The starting design was an 88-residue helical minibinder, modelled with its first two helices lying against a host attachment protein from Alphaproteobacteria. Every structure and every judgement of binding here came from computational prediction, not from experiment.

Target sequence: MLRDFADRITWVAVADGEKALILKNEDTDARPALRVLSATEIDNPPARAQGTSRPGRMNDGRAGGARKSSFDETDFHRLAETQFARELSARLNRAALCDAFDRLIIIAPPATLGELRLHYHTELKSRLTAEIDKDLTGSPVEDIERHVASALAAAG

Starting design: SNIFEGLLMPIEFMLEEAEKAEKGGVDLEYKKKEVLEYIEKAEKKYPGAEKEIEELKKVIEKPNVSYKEFIEELEKQIEKVKKLVASQ

Modelled complex:
């Protein structure tokens, strides 16, 4: 009797530093059919995209002062990405603690994966089937499905 | 009792997931199906809270609601359970 084996729940998290998709596999490991469960993103434009008319643009004529202003903008962008990854890992930890998935695959670039790993709960780790070191947030779902099928086959 | 406090986590999880699903443009009927399947699997963990879980299922199954109405109903269920926790 094999009807109960189809109930293992696989989630796929596809993220970078500013956005994340959570998907659920609705079909087999060999032919995954991913359906979006949720999507999040932050509004974190690069400092360059905000224009150049800010009053504090000019340097104070000293190397120390100019460096401090540039660090504040760079630090904010990086902190926002760090905070986004921290919040994503906390959300996935809550989902694991709630038994929302039996298996998890995370697809994210190295910097995002590095930040996520700092915060994995034991319940998330025990369900983590694969980490795929790529930014697929802009990829067609069919490309994501191919990567997931390969990862599930390698884990089996 | 601790049963009602334990029930808060899954309901708050369902609320968080519904909010993320709304922002992501996820079909509401699909999300309701996912949430219903979740609570049906989880209910065995909460003996003594059968009434609260049955009310929650009725909220999830309510037809012809918007995402906003669905989220508001989940929020009301959280507040109801919080009052039960506080009253024990």

The binder's first helix lay along a helix of the target. Binder F13 nestled among target W11, A95, C98 and A100, with M9 nearby, while binder E16 and E17 formed salt bridges with target R94 and R91. Binder V26, in the following loop, and Y30, E34 and E37, in the second helix, met the target's strands around K24 and L37. Further along, binder Y38 reached target C98, and binder K45 paired with target D99. Each candidate was compared with its parent, the best design at that point.

## Candidate 1: K23R+K45R

When K23R+K45R was introduced, the predicted complex was far weaker. In the parent, binder K23 only grazed target A39, whereas K45 formed the salt bridge with D99. Arginine keeps the positive charge but is longer and ends in a broad, flat group. The candidate could not be placed reliably on the target, so the contacts did not explain why such mild substitutions cost so much.

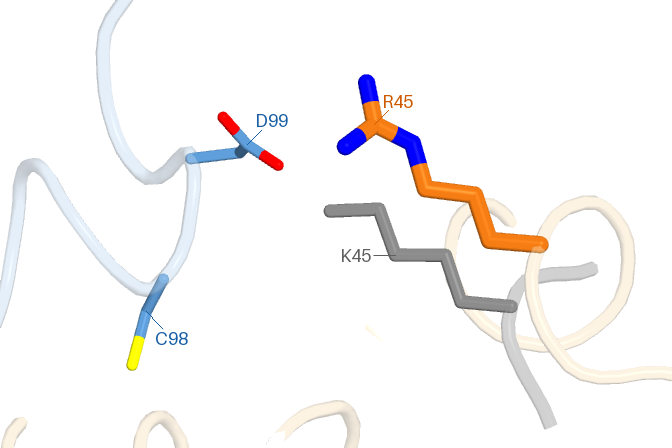
K45R overlaid on the parent's pose near target C98 and D99, with the old side chain gray, the new one orange and target residues blue. Throughout, dashed lines are the polar contacts of just the one model drawn; the description keeps to bonds found in a majority of the models.

## Candidate 2: K20F+L56I

All told, the K20F+L56I candidate was predicted to bind more strongly. Binder K20, in the first helix, had rested against target T40 and R91, and phenylalanine kept both partners. The ring may have covered them better while removing a positive charge from beside an arginine. Position 56, in the third helix, made no lasting target contact with either side chain, and binder V26 loosened from target V36. K20F was the likelier source of the gain, although it was not tested alone. This candidate became the parent.

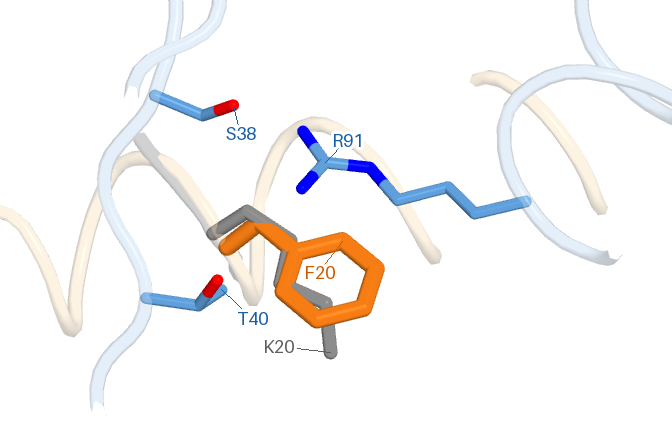
K20F beside target S38, T40 and R91.

## Candidate 3: F13Y+V26E

For F13Y+V26E, the computed binding was much weaker. Binder F13 had sat against target A95, C98 and A100, a largely nonpolar patch where tyrosine's hydroxyl might lack a partner. Binder V26 had brushed target V36, L37 and S38, and glutamate would bring a charge to that mostly hydrophobic spot. Either could have done the damage, but the model gave no dependable arrangement in which to check.

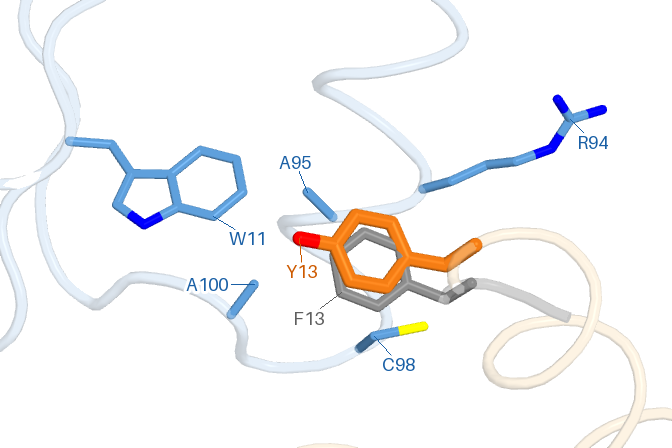
F13Y among target W11, R94, A95, C98 and A100.

## Candidate 4: K23I+V26T

With K23I+V26T, the modelled association deteriorated sharply, and the binder's placement became uncertain. The parent's contacts here were light: binder K23 with target A39, and binder V26 with target V36 to S38. Threonine has nearly the shape of valine but, like the earlier glutamate, is more polar, which suggested a preference for nonpolar character at position 26. However, both candidates that replaced K23 had also fared badly, so the cause stayed unresolved.

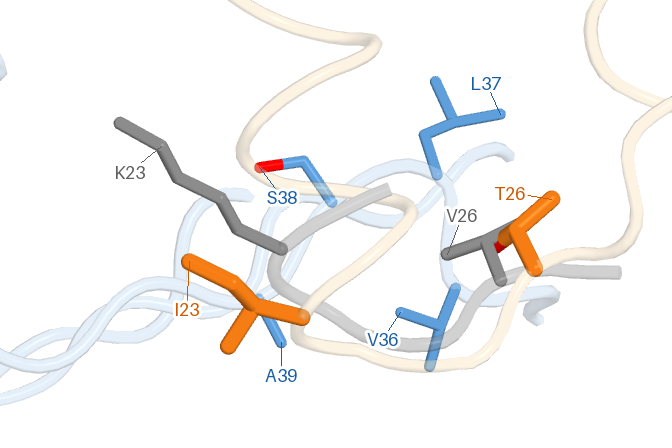
V26T and K23I beside target V36, L37, S38 and A39.

## Candidate 5: P10L+F13A

The affinity of the P10L+F13A candidate was estimated to be far below the parent's, and no trustworthy complex emerged. Binder P10 had no persistent target contact, while alanine at position 13 removed the ring that covered target A95, C98 and A100. Together with the tyrosine result, this suggested that the patch needed a side chain both large and nonpolar, though neither change to F13 was made alone.

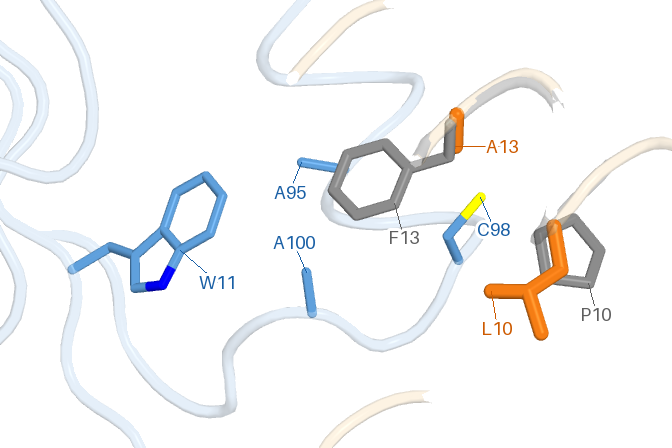
F13A and P10L superimposed on the parent's pose, with target W11, A95, C98 and A100.

## Candidate 6: E16P+E17R

Carrying E16P+E17R, the binder fell far short of the parent in predicted binding. The two glutamates had paired with target R94 and R91, and both acidic groups were now gone. Proline also tends to disrupt the middle of a helix, and arginine at position 17 would face a like charge. These were plausible causes, inferred from the parent because the candidate had no well-defined position on the target.

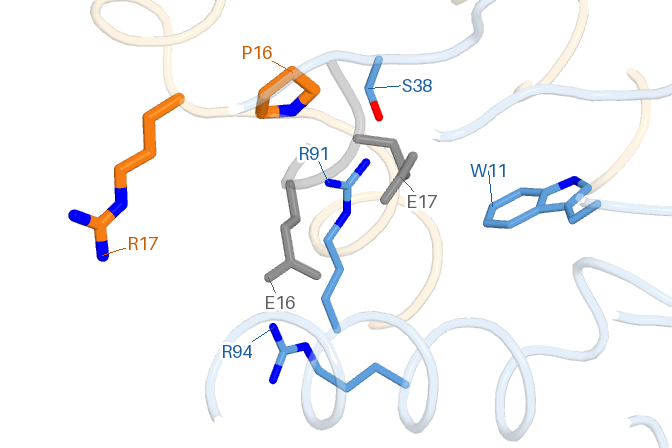
E17R and E16P placed on the parent's pose near target R91 and R94.

## Candidate 7: P10E+Y38W

Once P10E+Y38W was introduced, the modelled complex was weaker. Binder Y38 had hydrogen-bonded to the backbone of target C98 and leaned against C98 and A100. Tryptophan, bulkier and without the hydroxyl, kept no regular contact with the target. Binder E10 did reach C98, and binder V26 and Y30 gained contact with target V36 and E26, respectively. These additions apparently did not make up for the loss of the tyrosine, although the glutamate may have carried its own cost.

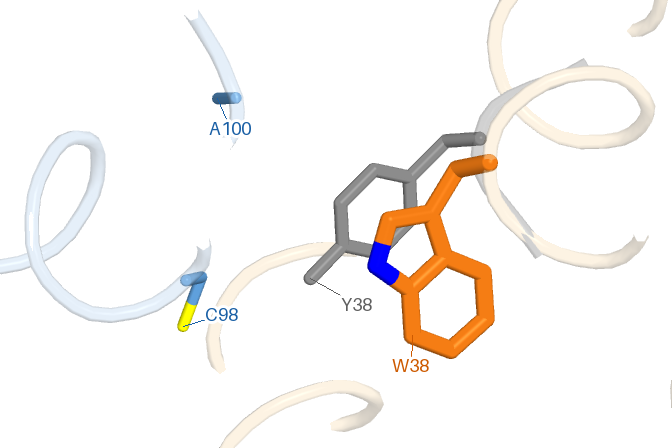
Y38W near target C98 and A100.

## Candidate 8: E16W+K45L

Overall, the E16W+K45L candidate was expected to bind far more weakly, and its docking was unreliable. Each substitution replaced one half of a salt bridge with a hydrophobic side chain: binder E16 had paired with target R94, and binder K45 with target D99. Leaving those target charges unanswered probably hurt, though the share of each could not be separated.

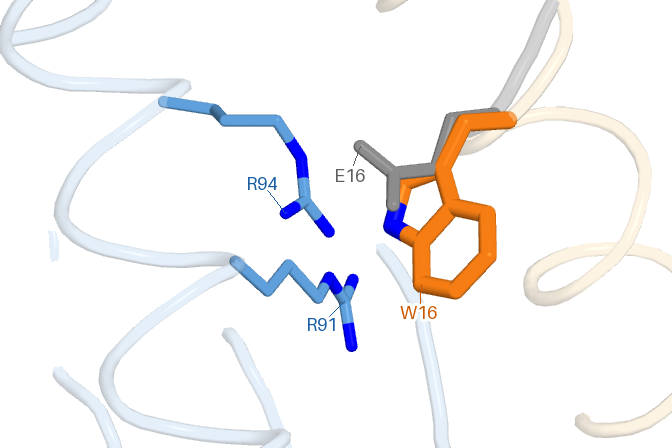
E16W laid onto the parent's pose beside target R91 and R94.

## Candidate 9: M9L+E37D

The calculation for M9L+E37D gave much weaker binding, with no credible binding geometry. In the parent, binder M9 lay against target L97 and C98, and binder E37 formed a salt bridge with target K24. Leucine is branched and less flexible than methionine, and aspartate is one carbon shorter than glutamate. Both kept the original chemical character, so shape or reach may have mattered.

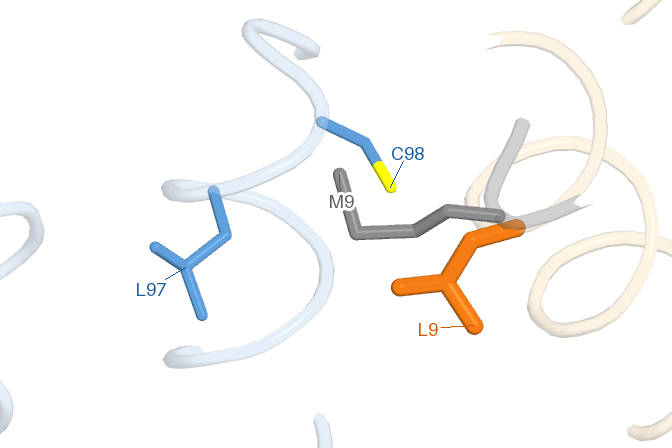
M9L overlaid on the parent's pose next to target L97 and C98.

## Candidate 10: Y30R+E34V

With Y30R+E34V, the predicted association worsened greatly. Binder Y30 had hydrogen-bonded to target E26 and covered R35 and L37, while binder E34 paired with target K24 and also touched L37. Valine would relieve the closeness of E34 to the like-charged target E26, but it would forfeit the salt bridge. Arginine at position 30 would exchange an aromatic face for a positive charge near R35. The candidate's placement was too uncertain to tell these effects apart.

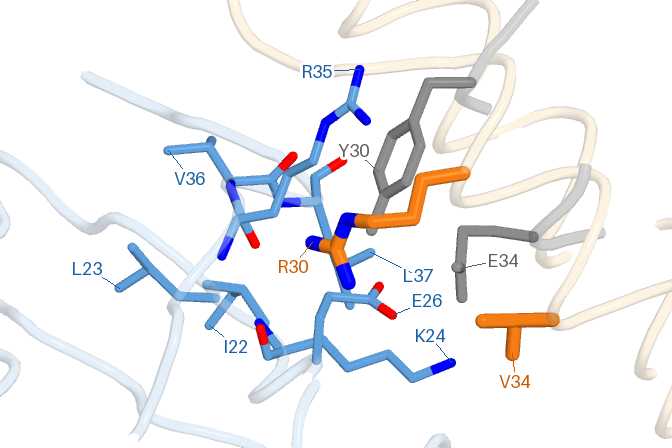
Y30R and E34V superimposed on the parent's pose, with target residues including K24, E26, R35 and L37.

## Candidate 11: P10A+K41R

The affinity of the P10A+K41R candidate was estimated to be higher than the parent's. Binder K41, in the second helix, had only skimmed target I9, whereas arginine settled against it, perhaps through its greater length and flat end. Alanine at position 10, like proline, made no consistent target contact, but it may have steadied the first helix. Binder V26 also regained its contact with target V36. Neither substitution was isolated, and both were carried forward in the new parent.

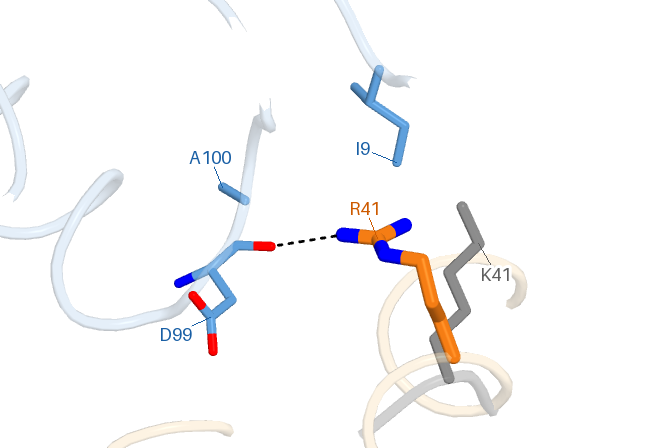
K41R near target I9, D99 and A100.

## Candidate 12: I11V+M14Y

Bearing I11V+M14Y, the binder roughly matched the parent in computed binding. Neither first-helix position engaged the target before or after, yet contacts shifted elsewhere. Binder Y38 lost its hydrogen bond and side-chain contact with target C98 but met W11. Binder R41 gained a salt bridge with target D102, and binder K45 a hydrogen bond to the backbone of L97. The gains and losses may have balanced, and the parent was retained.

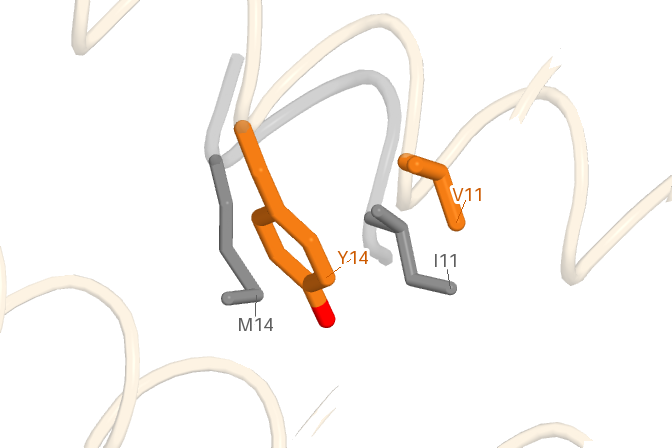
I11V and M14Y, with no target residue near enough to be drawn.

## Candidate 13: I11V+E43K

When I11V+E43K was introduced, the predicted complex was about as tight as before. Binder position 11 again stayed clear of the target, as did position 43 in the second helix. Even a charge reversal thus seemed tolerable away from the interface. The parent stood.

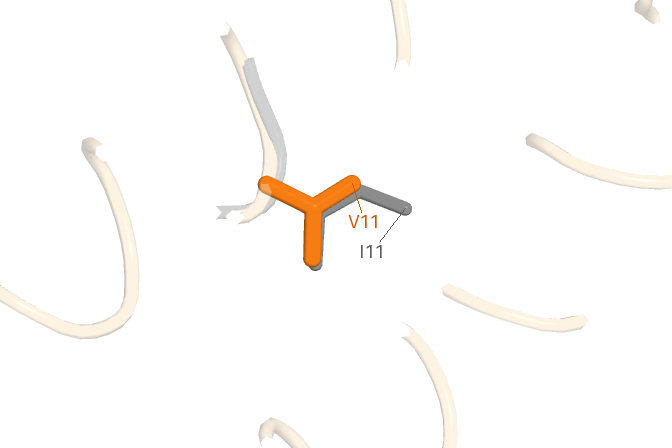
I11V, with no target residue within drawing range.

## Candidate 14: K31I+V59A

On balance, the K31I+V59A candidate was modelled to bind much like the parent. Isoleucine at binder position 31 turned a glancing contact with target L37 into a firmer one, while position 59, in the third helix, remained off the interface. The added contact may have been worth little, or the smaller alanine may have offset it. Neither substitution was kept.

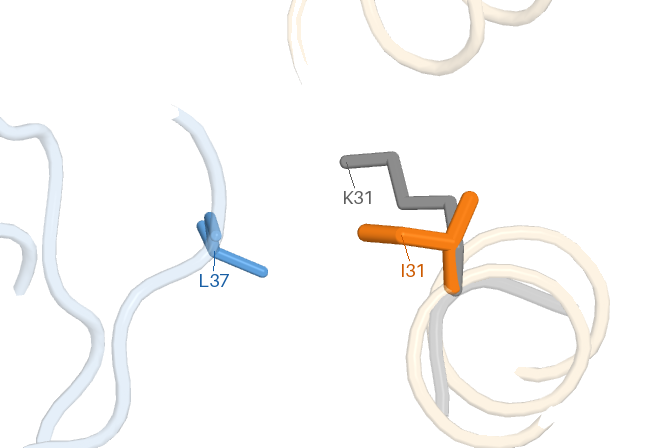
K31I beside target L37.

## Candidate 15: I39L+S87A

For I39L+S87A, the computed binding was essentially unaltered. Binder positions 39 and 87, in the second and fourth helices, had no sustained target contact with old or new side chains. That fitted the neutral result, and the parent was unchanged.

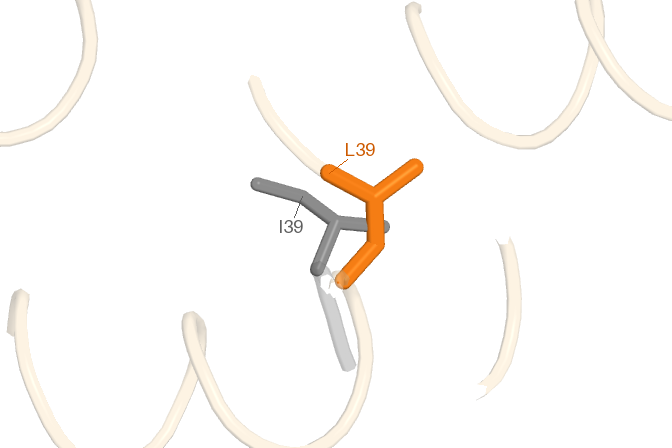
I39L, with no target residue close enough to show.

## The resulting design

The best design was candidate 11, carrying P10A+K20F+K41R+L56I relative to the start. It was predicted to bind better than the starting design, with a confidently modelled interface.

Final sequence: SNIFEGLLMAIEFMLEEAEFAEKGGVDLEYKKKEVLEYIERAEKKYPGAEKEIEEIKKVIEKPNVSYKEFIEELEKQIEKVKKLVASQ

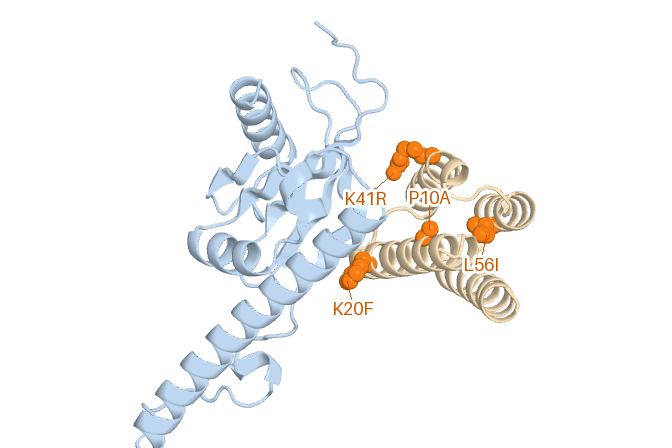
The whole final complex, with the target pale blue, the binder pale orange and side chains that differ from the start as orange spheres.

## What the target favored

The predictions favored large nonpolar or aromatic binder side chains on the target's exposed patches: F13 on A95, C98 and A100, Y38 near C98 and A100, and Y30 over R35 and L37 with a hydrogen bond to E26. The small, nonpolar V26 sat by target V36 and L37. The improved candidates brought in binder F20 against target T40 and R91, and binder R41 against target I9. Around these lay complementary charges, with binder E16 and E17 facing target R94 and R91, binder E34 and E37 facing K24, and binder K45 facing D99.

Because substitutions came in pairs, the cautions applied to combinations more firmly than to single residues. The models disfavored candidates that removed or shortened salt-bridge partners, replaced the aromatic residues at binder positions 13, 30 or 38, made position 26 polar, or altered M9 or K23. Even conservative exchanges could be costly at the interface, whereas the changes tried at binder positions 11, 14, 39, 43, 59 and 87, away from the target, left predicted binding about the same.